# Fitting an antibody to the surface of YhcF

An asparagine sits near the start of a helix in YhcF, a GntR-family DNA-binding transcriptional regulator from Actinomycetes, offering an amide that can both donate and accept hydrogen bonds. Around it lie prolines, exposed loop backbone and several arginines. Here we compare variants of an antibody Fv against that surface. Every structure and outcome is computed, with effects on binding read from predicted complexes rather than measured.

Target sequence: MIVTVDPAGAVPPFEQLRTQILDQVRTGALAVGTRLPTIRVLAEELGIAPNTVARAYRELEQDGVLETRGRNGTFVTAFGDAAQRRVQQEAASLAALVRRLGVDPREALRLVAAALRD

Starting design: VH: QVQLVQSGAEVKKPGASVKVSCKAFGYTFTSYLIHWVRQAPGQGLEWVGWIHPGIGNTRYAQKFQGRVTMTRDTSISTAYMELSRLRSDDTAVYYCARQDYSDENAGFDYWGQGTMVTVSS VL: DIQMTQSPSSVSASVGDRVTIACQASQSVDDYLNWYQQRPGKAPQLLIYKASSLQSGVPSRFSGSGSGTDFTLTINSLQPEDFATYYCQQDWGDTATFGGGTKLEIK

Computed backbone of the complex, before any changes:
């Protein structure tokens, strides 16, 4: 994750951080399931207040973009438009079917790749 | 064991500047925010801003933007606040305070003893 | 900026009383709300952080509650050493703001 924050800028630092993370999730630069830095680590890296990071993460969590898994950290969710979420739901269903039927995951990927070609 | 020790009282004339110091003891200076808070006689607490001692970045309350400068010297674990173009209503006790965020945000858990700045003609 | 409003501005009470102090934020500060005690001539001391967490060494007769915009500090069974001024303070995001304070006086 590459973010830059101007702590003296007109746009509040928490908003700068929030929008940059959101944009990276939307474009796919931050993949679903990516673990974000801890609040302390990111605040030390950026030279900002820890509560600046906390607020950005909390607002993104409230919008469903991030999810907190207790002491395991904060993760990027399957955030996106309805089409992306539907494709992700269908992928999860396919993965469950593959496990239930005992299909080799590499063969499952080959089948999906073939289907996407035509 | 954690302690913040501030410089002594100052008397200034309107238009001058003042620089207050805050020396940290008993913890890793560069890993915790330093806030500055002031209190005019008989009045409440007013947040002035913070400095990130590791990087040196700052954030100031809107009221002080353009008149306050916060700096630090990491080699002696000391933070500074300089307030310029002093007015009589800048007369106050100026505190430094540390913000710890180890487990759960502890607010401003350690404070300096305060530095009285008096601005008079 | 997020404004913090404390009420009442002062209260008179007797030893043994229960006292409640209110703090209202102009917008949600989640649970990033702290309470400080200040005795005359002394620096403030942290009592409560993150709305309801008691700072180490603070007597259990102090408690905090609330989230979002409305917060309360409660002192159960008031003691002589509790006569002081109390401040709430939000630290949600980039900045911090103190309430105007509540002076607790002996009746």
């Amino acid at each position: 994750m590459i973010v830059t924050v101007d702590p003296a800028g007109a746009v509040p630092p928490f908003e700068q951080l929030r929008t940059q993370i959101l944009d990276q999730v939307r474009t796919g630069a931050l993949a679903v399931g990516t673990r974000l830095p801890t609040i302390r680590v990111l605040a030390e890296e950026l030279g900002i207040a820890p509560n600046t990071v906390a607020r950005a993460y909390r607002e993104l969590e409230q919008d469903g973009v991030l999810e907190t898994r207790g002491r395991n950290g904060t993760f990027v969710t399957a955030f996106g438009d309805a089409a992306q979420r539907r494709v992700q739901q269908e992928a999860a269903s396919l993965a469950a079917l593959v496990r239930r039927l005992g299909v080799d995951p590499r063969e499952a990927l080959r089948l999906v790749a073939a289907a996407l070609r035509d | 064991q954690v302690q913040l020790v501030q410089s002594g009282a100052e008397v200034k004339k309107p238009g001058a500047s003042v620089k207050v110091s805050c020396k940290a003891f008993g913890y890793t200076f560069t890993s915790y925010l330093i806030h500055w808070v002031r209190q005019a006689p008989g009045q409440g607490l007013e947040w002035v801003g913070w400095i990130h001692p590791g990087i040196g970045n700052t954030r100031y309350a809107q009221k002080f933007q353009g008149r306050v400068t916060m700096t630090r010297d990491t080699s002696i674990s000391t933070a500074y606040m300089e307030l310029s173009r002093l007015r009589s209503d800048d007369t106050a006790v100026y505190y430094c305070a540390r913000q710890d965020y180890s487990d759960e945000n502890a607010g401003f858990d350690y404070w300096g003893q305060g530095t009285m700045v008096t601005v008079s003609s | 900026d997020i404004q913090m409003t404390q009420s009442p501005s002062s209260v008179s009470a007797s030893v043994g009383d229960r006292v409640t102090i209110a703090c209202q934020a102009s917008q949600s500060v989640d649970d990033y709300l702290n309470w400080y005690q200040q005795r005359p001539g002394k620096a403030p001391q942290l009592l409560i952080y993150k709305a309801s967490s008691l700072q180490s060494g603070v007597p259990s007769r102090f408690s905090g509650s609330g989230s979002g915009t409305d917060f309360t500090l409660t002192i159960n069974s008031l003691q002589p050493e509790d006569f002081a001024t109390y401040y709430c303070q939000q630290d949600w995001g980039d900045t911090a703001t103190f309430g105007g304070g509540t002076k607790l006086e002996i009746k």

Numbering runs sequentially along each chain, without an antibody scheme. Binder residues are marked VH or VL, and unmarked residues belong to the target. Each step modifies the best design so far.

## CDR-H2 and the loop around Gly47

VH I55K replaces an isoleucine that rests against the target's Gly47. Does it leave predicted binding better or worse? Better, and the change is kept. The lysine still touches Gly47, so the contacts alone do not explain the gain. With Glu44 and Glu45 nearby, this spot may suit a flexible, positively charged side chain better than a bulky hydrophobic one.

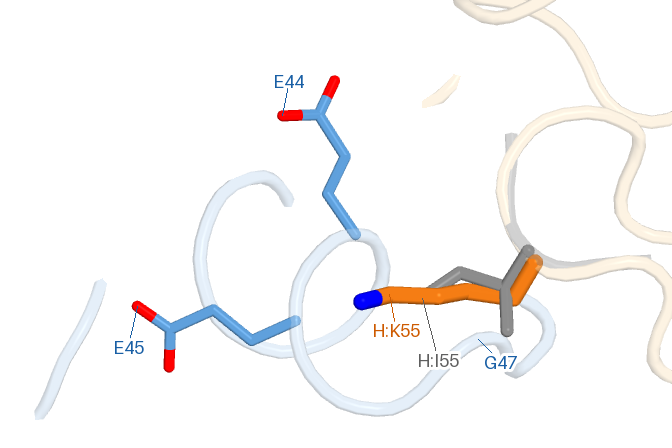
VH I55K beside Glu44, Glu45 and Gly47, with the old side chain gray, the new one orange and target residues blue. The close-ups each come from a single predicted structure, whose polar contacts are dashed; some don't hold up in repeat predictions, and the text doesn't count them.

VH Trp50 lies against Ile48 and Ala49. Is VH W50M expected to increase affinity? No, a decrease is expected, so tryptophan stays. Methionine reaches Ala49 but loses Ile48, probably because its slender chain cannot cover as much hydrophobic surface as the indole ring.

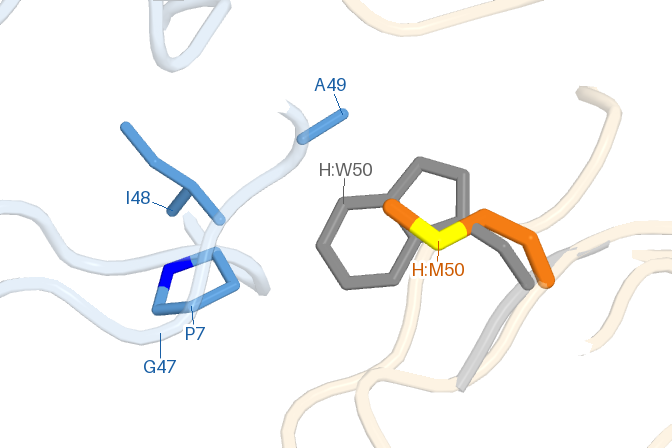
VH W50M with Pro7, Gly47, Ile48 and Ala49.

## The light chain around Phe14, Asn51 and Thr52

VH H52R/VL D94L alters both chains. VH His52 touches Gly47 and Ile48 and hydrogen-bonds to the Ala43 backbone. VL Asp94 sits against Pro13 and Phe14, bonding to Thr52 and the Phe14 backbone. What is the predicted verdict? Strongly detrimental, and the pair is dropped. The binder can no longer be placed reliably. Arginine may crowd the loop, and leucine cannot make aspartate's hydrogen bonds, but this step does not separate the two.

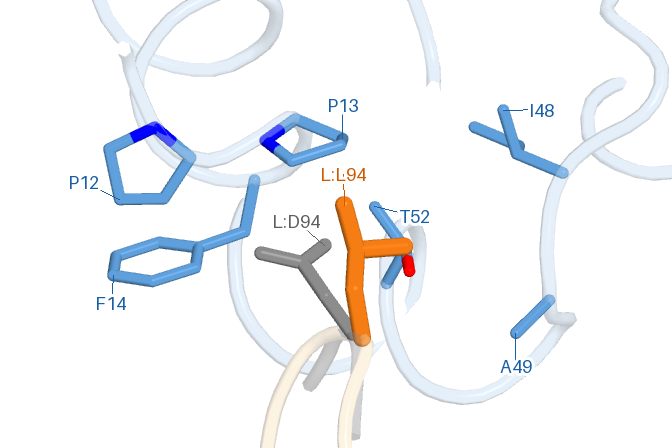
VL D94L, laid onto the earlier design's pose, near Pro13, Phe14 and Thr52.

VL Y32R/D94N swaps that same aspartate for its amide and replaces a tyrosine that contacts Asn51 and Ala54. Relative to the best design so far, is modelled binding tighter or looser? Much looser, so neither change stays. No trustworthy arrangement of the complex emerges. The lost negative charge may matter, as may adding an arginine opposite an arginine-bearing helix.

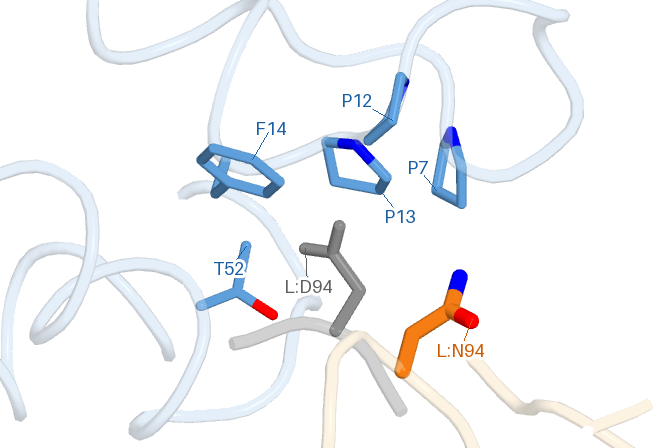
VL D94N with Pro7, Pro12, Pro13, Phe14 and Thr52.

VL Y32F/D91M takes the hydroxyl off that tyrosine and replaces VL Asp91, which bonds to Asn51 through both backbone and side chain. Is complex formation predicted to be favored or disfavored? Favored, and both changes carry forward.

VL Phe32 keeps Asn51 and Ala54 and adds Arg58, while VL Met91 retains the backbone bond and leans on Asn51. Nearby, VH Gln99 now bonds to Asn51 and VL Asp31 forms a salt bridge with Arg58. These gains plausibly outweigh some lost VH packing and the approach of positive VL Lys50 to Arg58, though neither change can be credited alone.

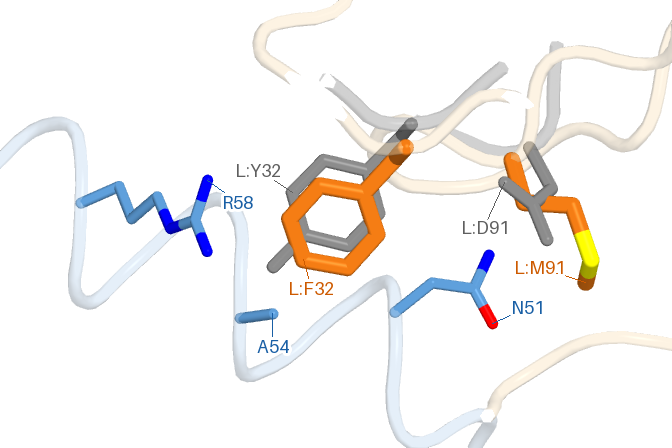
VL Y32F/D91M with Asn51, Ala54 and Arg58.

## Where CDR-H2 and CDR-L3 meet the target

VH K55Y puts an aromatic ring in place of the lysine beside Gly47. Should it be considered a downgrade? Yes, a large one by prediction, and lysine remains. Tyrosine keeps Gly47 and bonds to the Glu44 backbone, but VH Asn57 loses its bond to Leu46, and VL Gly93 loses bonds to Asn51 and Thr52. Accommodating the ring may shift the whole binder.

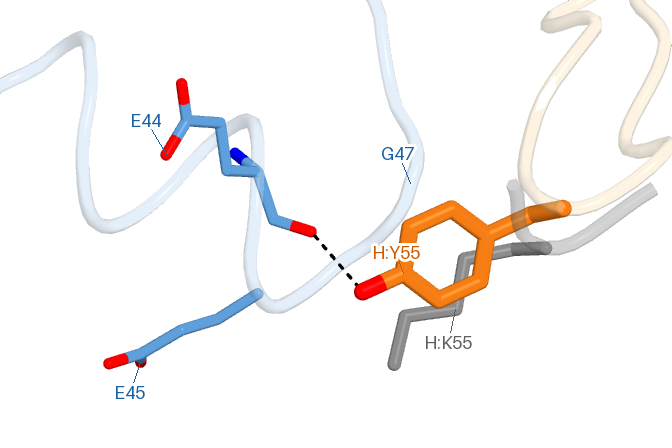
VH K55Y with Glu44, Glu45 and Gly47.

VL Gly93 uses its backbone to hydrogen-bond with Asn51 and Thr52. Does VL G93Y make computed binding better or worse? Worse, so glycine is retained. The tyrosine only grazes Asn51 and Arg55. Other VL residues gain contacts along that helix, but VH Arg59 and VL Asp94 both come away from Pro13. Having no side chain probably lets this loop approach closely.

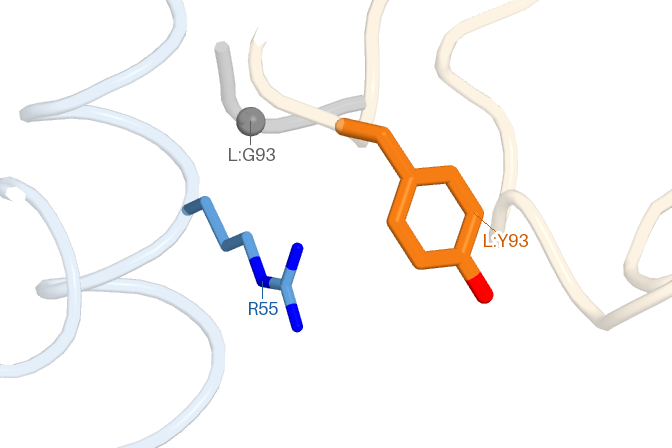
VL G93Y near Arg55, with the old binder laid onto the new pose.

VH H52N/VL W92F shrinks a histidine now touching Gly47 and a tryptophan lying against Arg55 and Arg58. Is affinity expected to rise? No, a steep fall is expected, and the pair is set aside. The phenylalanine holds both arginines and makes a backbone bond to Arg55, while the asparagine hardly reaches Gly47. VH Asn57 and VH Arg59 lose their hold on Pro7, suggesting that CDR-H2 slips, although either change could be responsible.

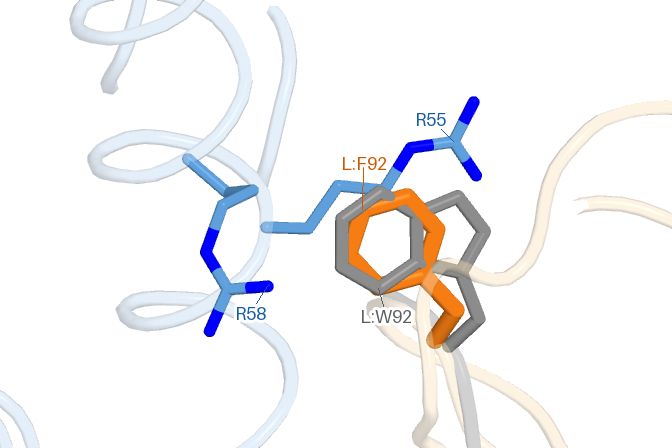
VL W92F with Arg55 and Arg58.

## CDR-H3 and CDR-L3 around the Asn51 helix

VH Q99E turns the glutamine that bonds to Asn51 into an acid. What verdict does the prediction give? Detrimental, so glutamine stays. Glutamate loses that bond and merely brushes Pro50, and VL Gly93 gives up bonds to Asn51 and Thr52. An amide can donate a hydrogen bond where a carboxylate cannot, which may be what Asn51 needs here.

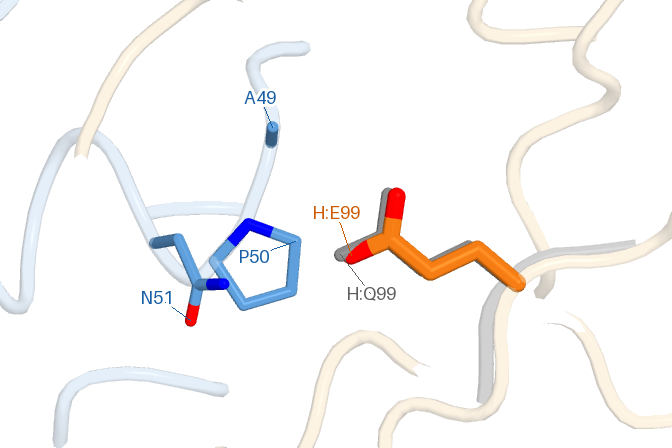
VH Q99E with Ala49, Pro50 and Asn51.

VL D94I changes only the aspartate that nestles against Pro12, Pro13 and Phe14 and bonds to Thr52 and the Phe14 backbone. Is this variant predicted to be a tighter or a looser binder? Far looser, and it is discarded. There is no dependable model of its contacts. A carboxylate suits the exposed backbone NH groups at the start of a helix, where Phe14 sits, and isoleucine probably leaves such donors unsatisfied.

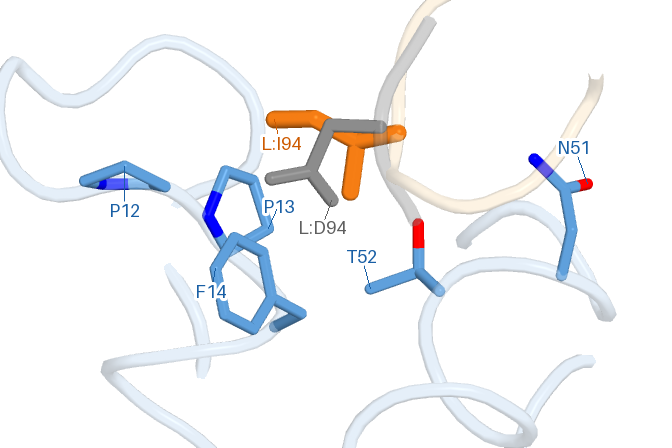
VL D94I, laid onto the earlier design's pose, near Pro12, Pro13, Phe14 and Thr52.

VH Y101L/VL T95E replaces a tyrosine resting on Arg40 and Pro50, along with a threonine that just reaches Asn51. Does the pair favor or disfavor complex formation? It is predicted to favor it, and both changes are kept.

The leucine only skims Arg40, Ile48 and Pro50, and the glutamate has no lasting target contact. However, VH His52 regains Ile48 and VH Ser102 meets Arg40, while VL Met91 loses its packing against Asn51. The loops may settle more comfortably, but the contacts give no clear explanation.

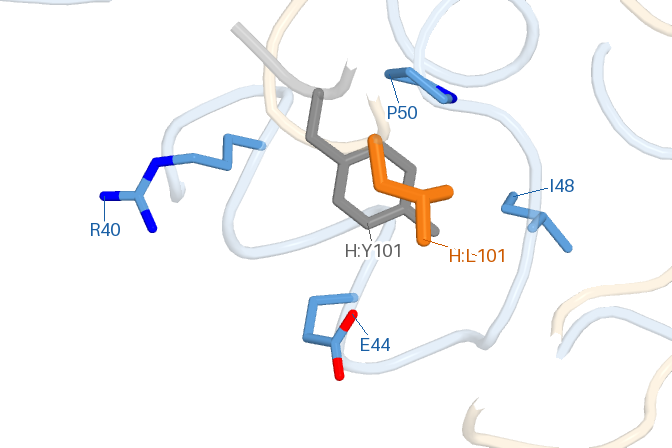
VH Y101L with Arg40, Glu44, Ile48 and Pro50.

## Across the heavy-chain face

VH T58D adds a charge where threonine lightly touches Pro7 and Ala8. Is it a downgrade from the best design so far? No, the prediction is essentially a lateral move, and the change is not adopted. Aspartate makes the same glancing contacts, suggesting that neither side chain contributes much.

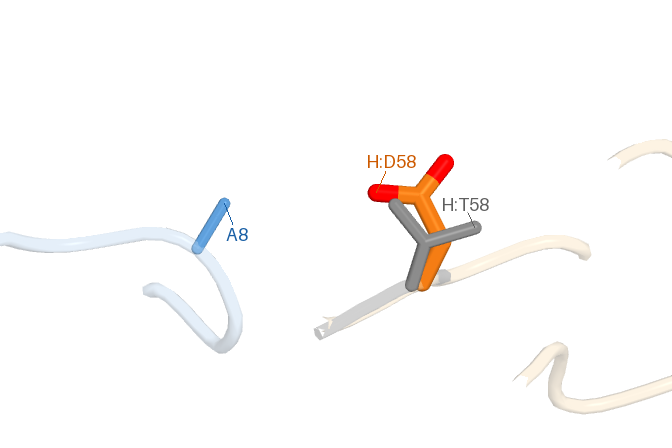
VH T58D near Ala8.

VH Glu104 lies against Ile39, Pro50 and Ala54. Does VH E104N leave the binder binding better or worse? Neither, as predicted binding looks about equal, and glutamate stays. Asparagine keeps only Ile39 and the VL Asp31 salt bridge to Arg58 disappears, while VH Leu101 picks up Pro50. The lost contacts may be minor or compensated.

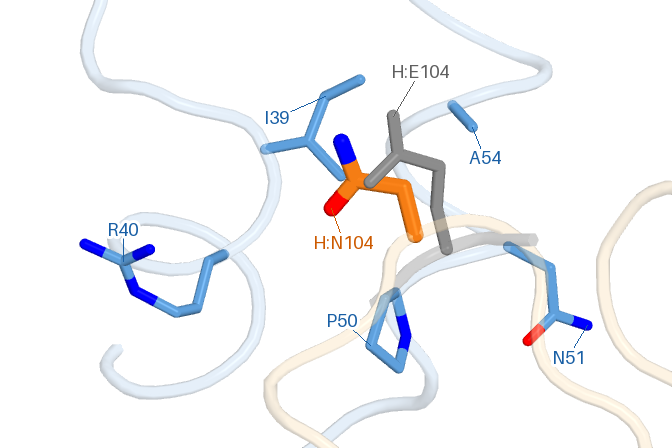
VH E104N with Ile39, Arg40, Pro50, Asn51 and Ala54.

VH H52N/Q99E replaces the histidine against Gly47 and Ile48 together with the glutamine bonded to Asn51. Should we expect higher affinity? No, a large decrease is expected, and both are rejected. The complex has no reliable predicted arrangement. VH Q99E alone cost less in an earlier background, which hints that losing the histidine ring adds to the damage.

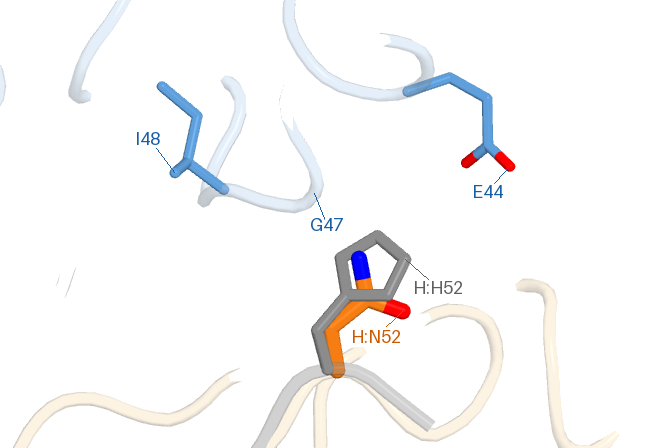
VH H52N, laid onto the earlier design's pose, near Glu44, Gly47 and Ile48.

VH D103L puts a hydrophobic side chain in place of an aspartate that scarcely meets Pro50. What is the computed verdict? Neutral, so aspartate remains. Leucine is just as marginal a contact for Pro50, and neighboring packing is reshuffled. This side chain probably sits too far from the target for its chemistry to count.

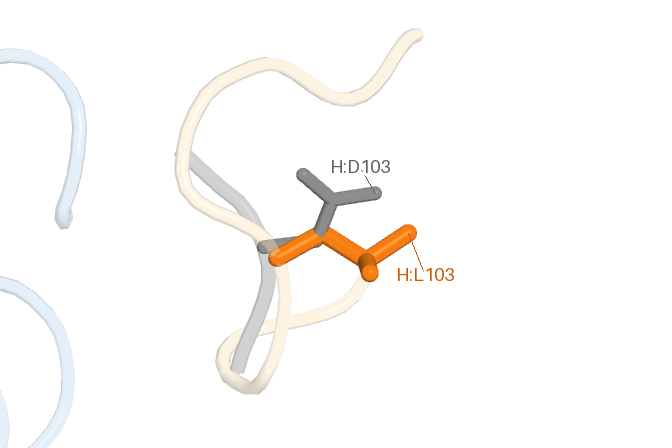
VH D103L, with no target residue close enough to be drawn.

## Both chains, from Phe14 to Arg58

VH S102I/VL D94N changes the serine touching Arg40 and the aspartate bonded to Phe14 and Thr52. Is the modelled complex tighter or looser? Much looser, and the pair is dropped. Isoleucine still touches Arg40, but the asparagine keeps only Pro12, and neighboring VL Gly93 loses backbone bonds. The changes are not separated here, yet this result and the other VL Asp94 variants suggest that a similar shape cannot substitute for the carboxylate.

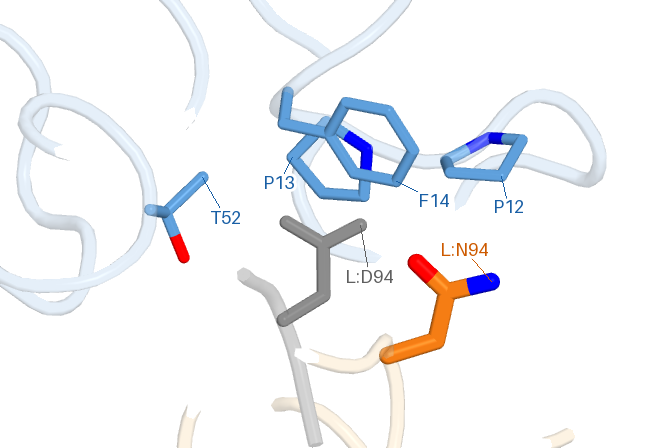
VL D94N with Pro12, Pro13, Phe14 and Thr52.

VH K55G/VL K50P removes one lysine beside Gly47 and another close to the like charge of Arg58. Is complex formation favored or disfavored? Neither, as it is predicted to be unaffected, and both lysines stay. The new residues make no consistent target contact. Relief of repulsion might offset the lost Gly47 contact, or both effects might simply be small.

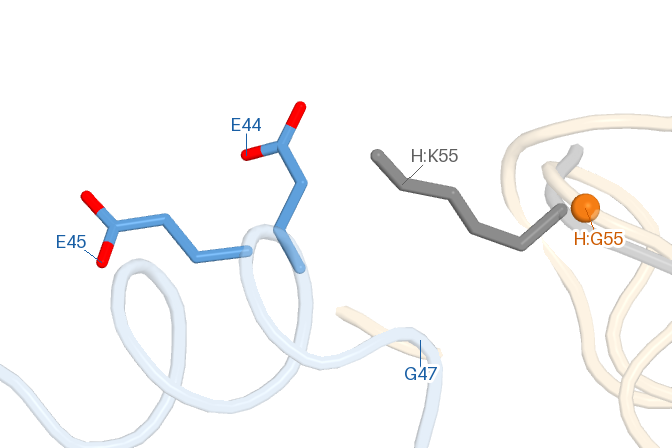
VH K55G with Glu44, Glu45 and Gly47.

## The whole interface

The best design overall carries VH I55K/Y101L and VL Y32F/D91M/T95E. It is predicted to bind far better than the starting design, and its interface is modelled with confidence.

Final design: VH: QVQLVQSGAEVKKPGASVKVSCKAFGYTFTSYLIHWVRQAPGQGLEWVGWIHPGKGNTRYAQKFQGRVTMTRDTSISTAYMELSRLRSDDTAVYYCARQDLSDENAGFDYWGQGTMVTVSS VL: DIQMTQSPSSVSASVGDRVTIACQASQSVDDFLNWYQQRPGKAPQLLIYKASSLQSGVPSRFSGSGSGTDFTLTINSLQPEDFATYYCQQMWGDEATFGGGTKLEIK

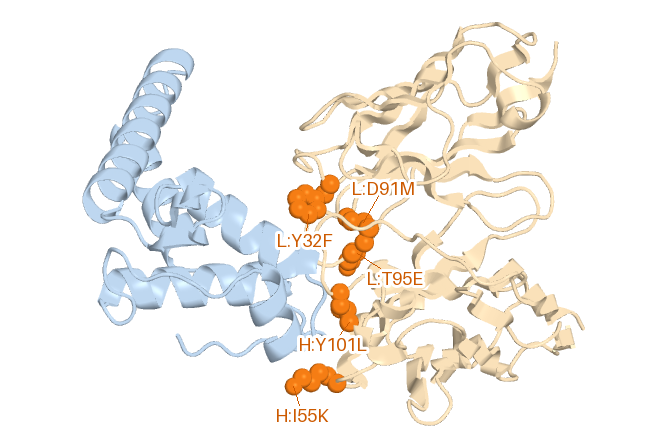
The whole final complex, with the target pale blue, the binder pale orange and side chains that differ from the start as orange spheres.

The predictions favor a close polar fit at the center of this site. That means an aspartate at VL 94 for Thr52 and the Phe14 backbone, a glycine at VL 93 to bring the main chain up to Asn51 and Thr52, and a glutamine amide at VH 99 for Asn51.

Around that center, they favor rings: VH Trp50 on Ile48, probably VH His52 beside it, and VL Phe32 and VL Trp92 along the Asn51 helix, although only VH Trp50 is tested alone. In the model, VH Asn57 and VH Arg59 bond to exposed loop backbone, while VL Asp30 and VL Asp31 pair with Arg58. The methionine at VL 91, leucine at VH 101 and glutamate at VL 95 are supported only as members of their pairs.

There appears to be room for variation at VH 58, VH 103 and VH 104. The predictions argue against bulky hydrophobic or aromatic residues at VH 55, a slimmer side chain at VH 50, an acid at VH 99, bulk at VL 93 and, most consistently, giving up the carboxylate at VL 94.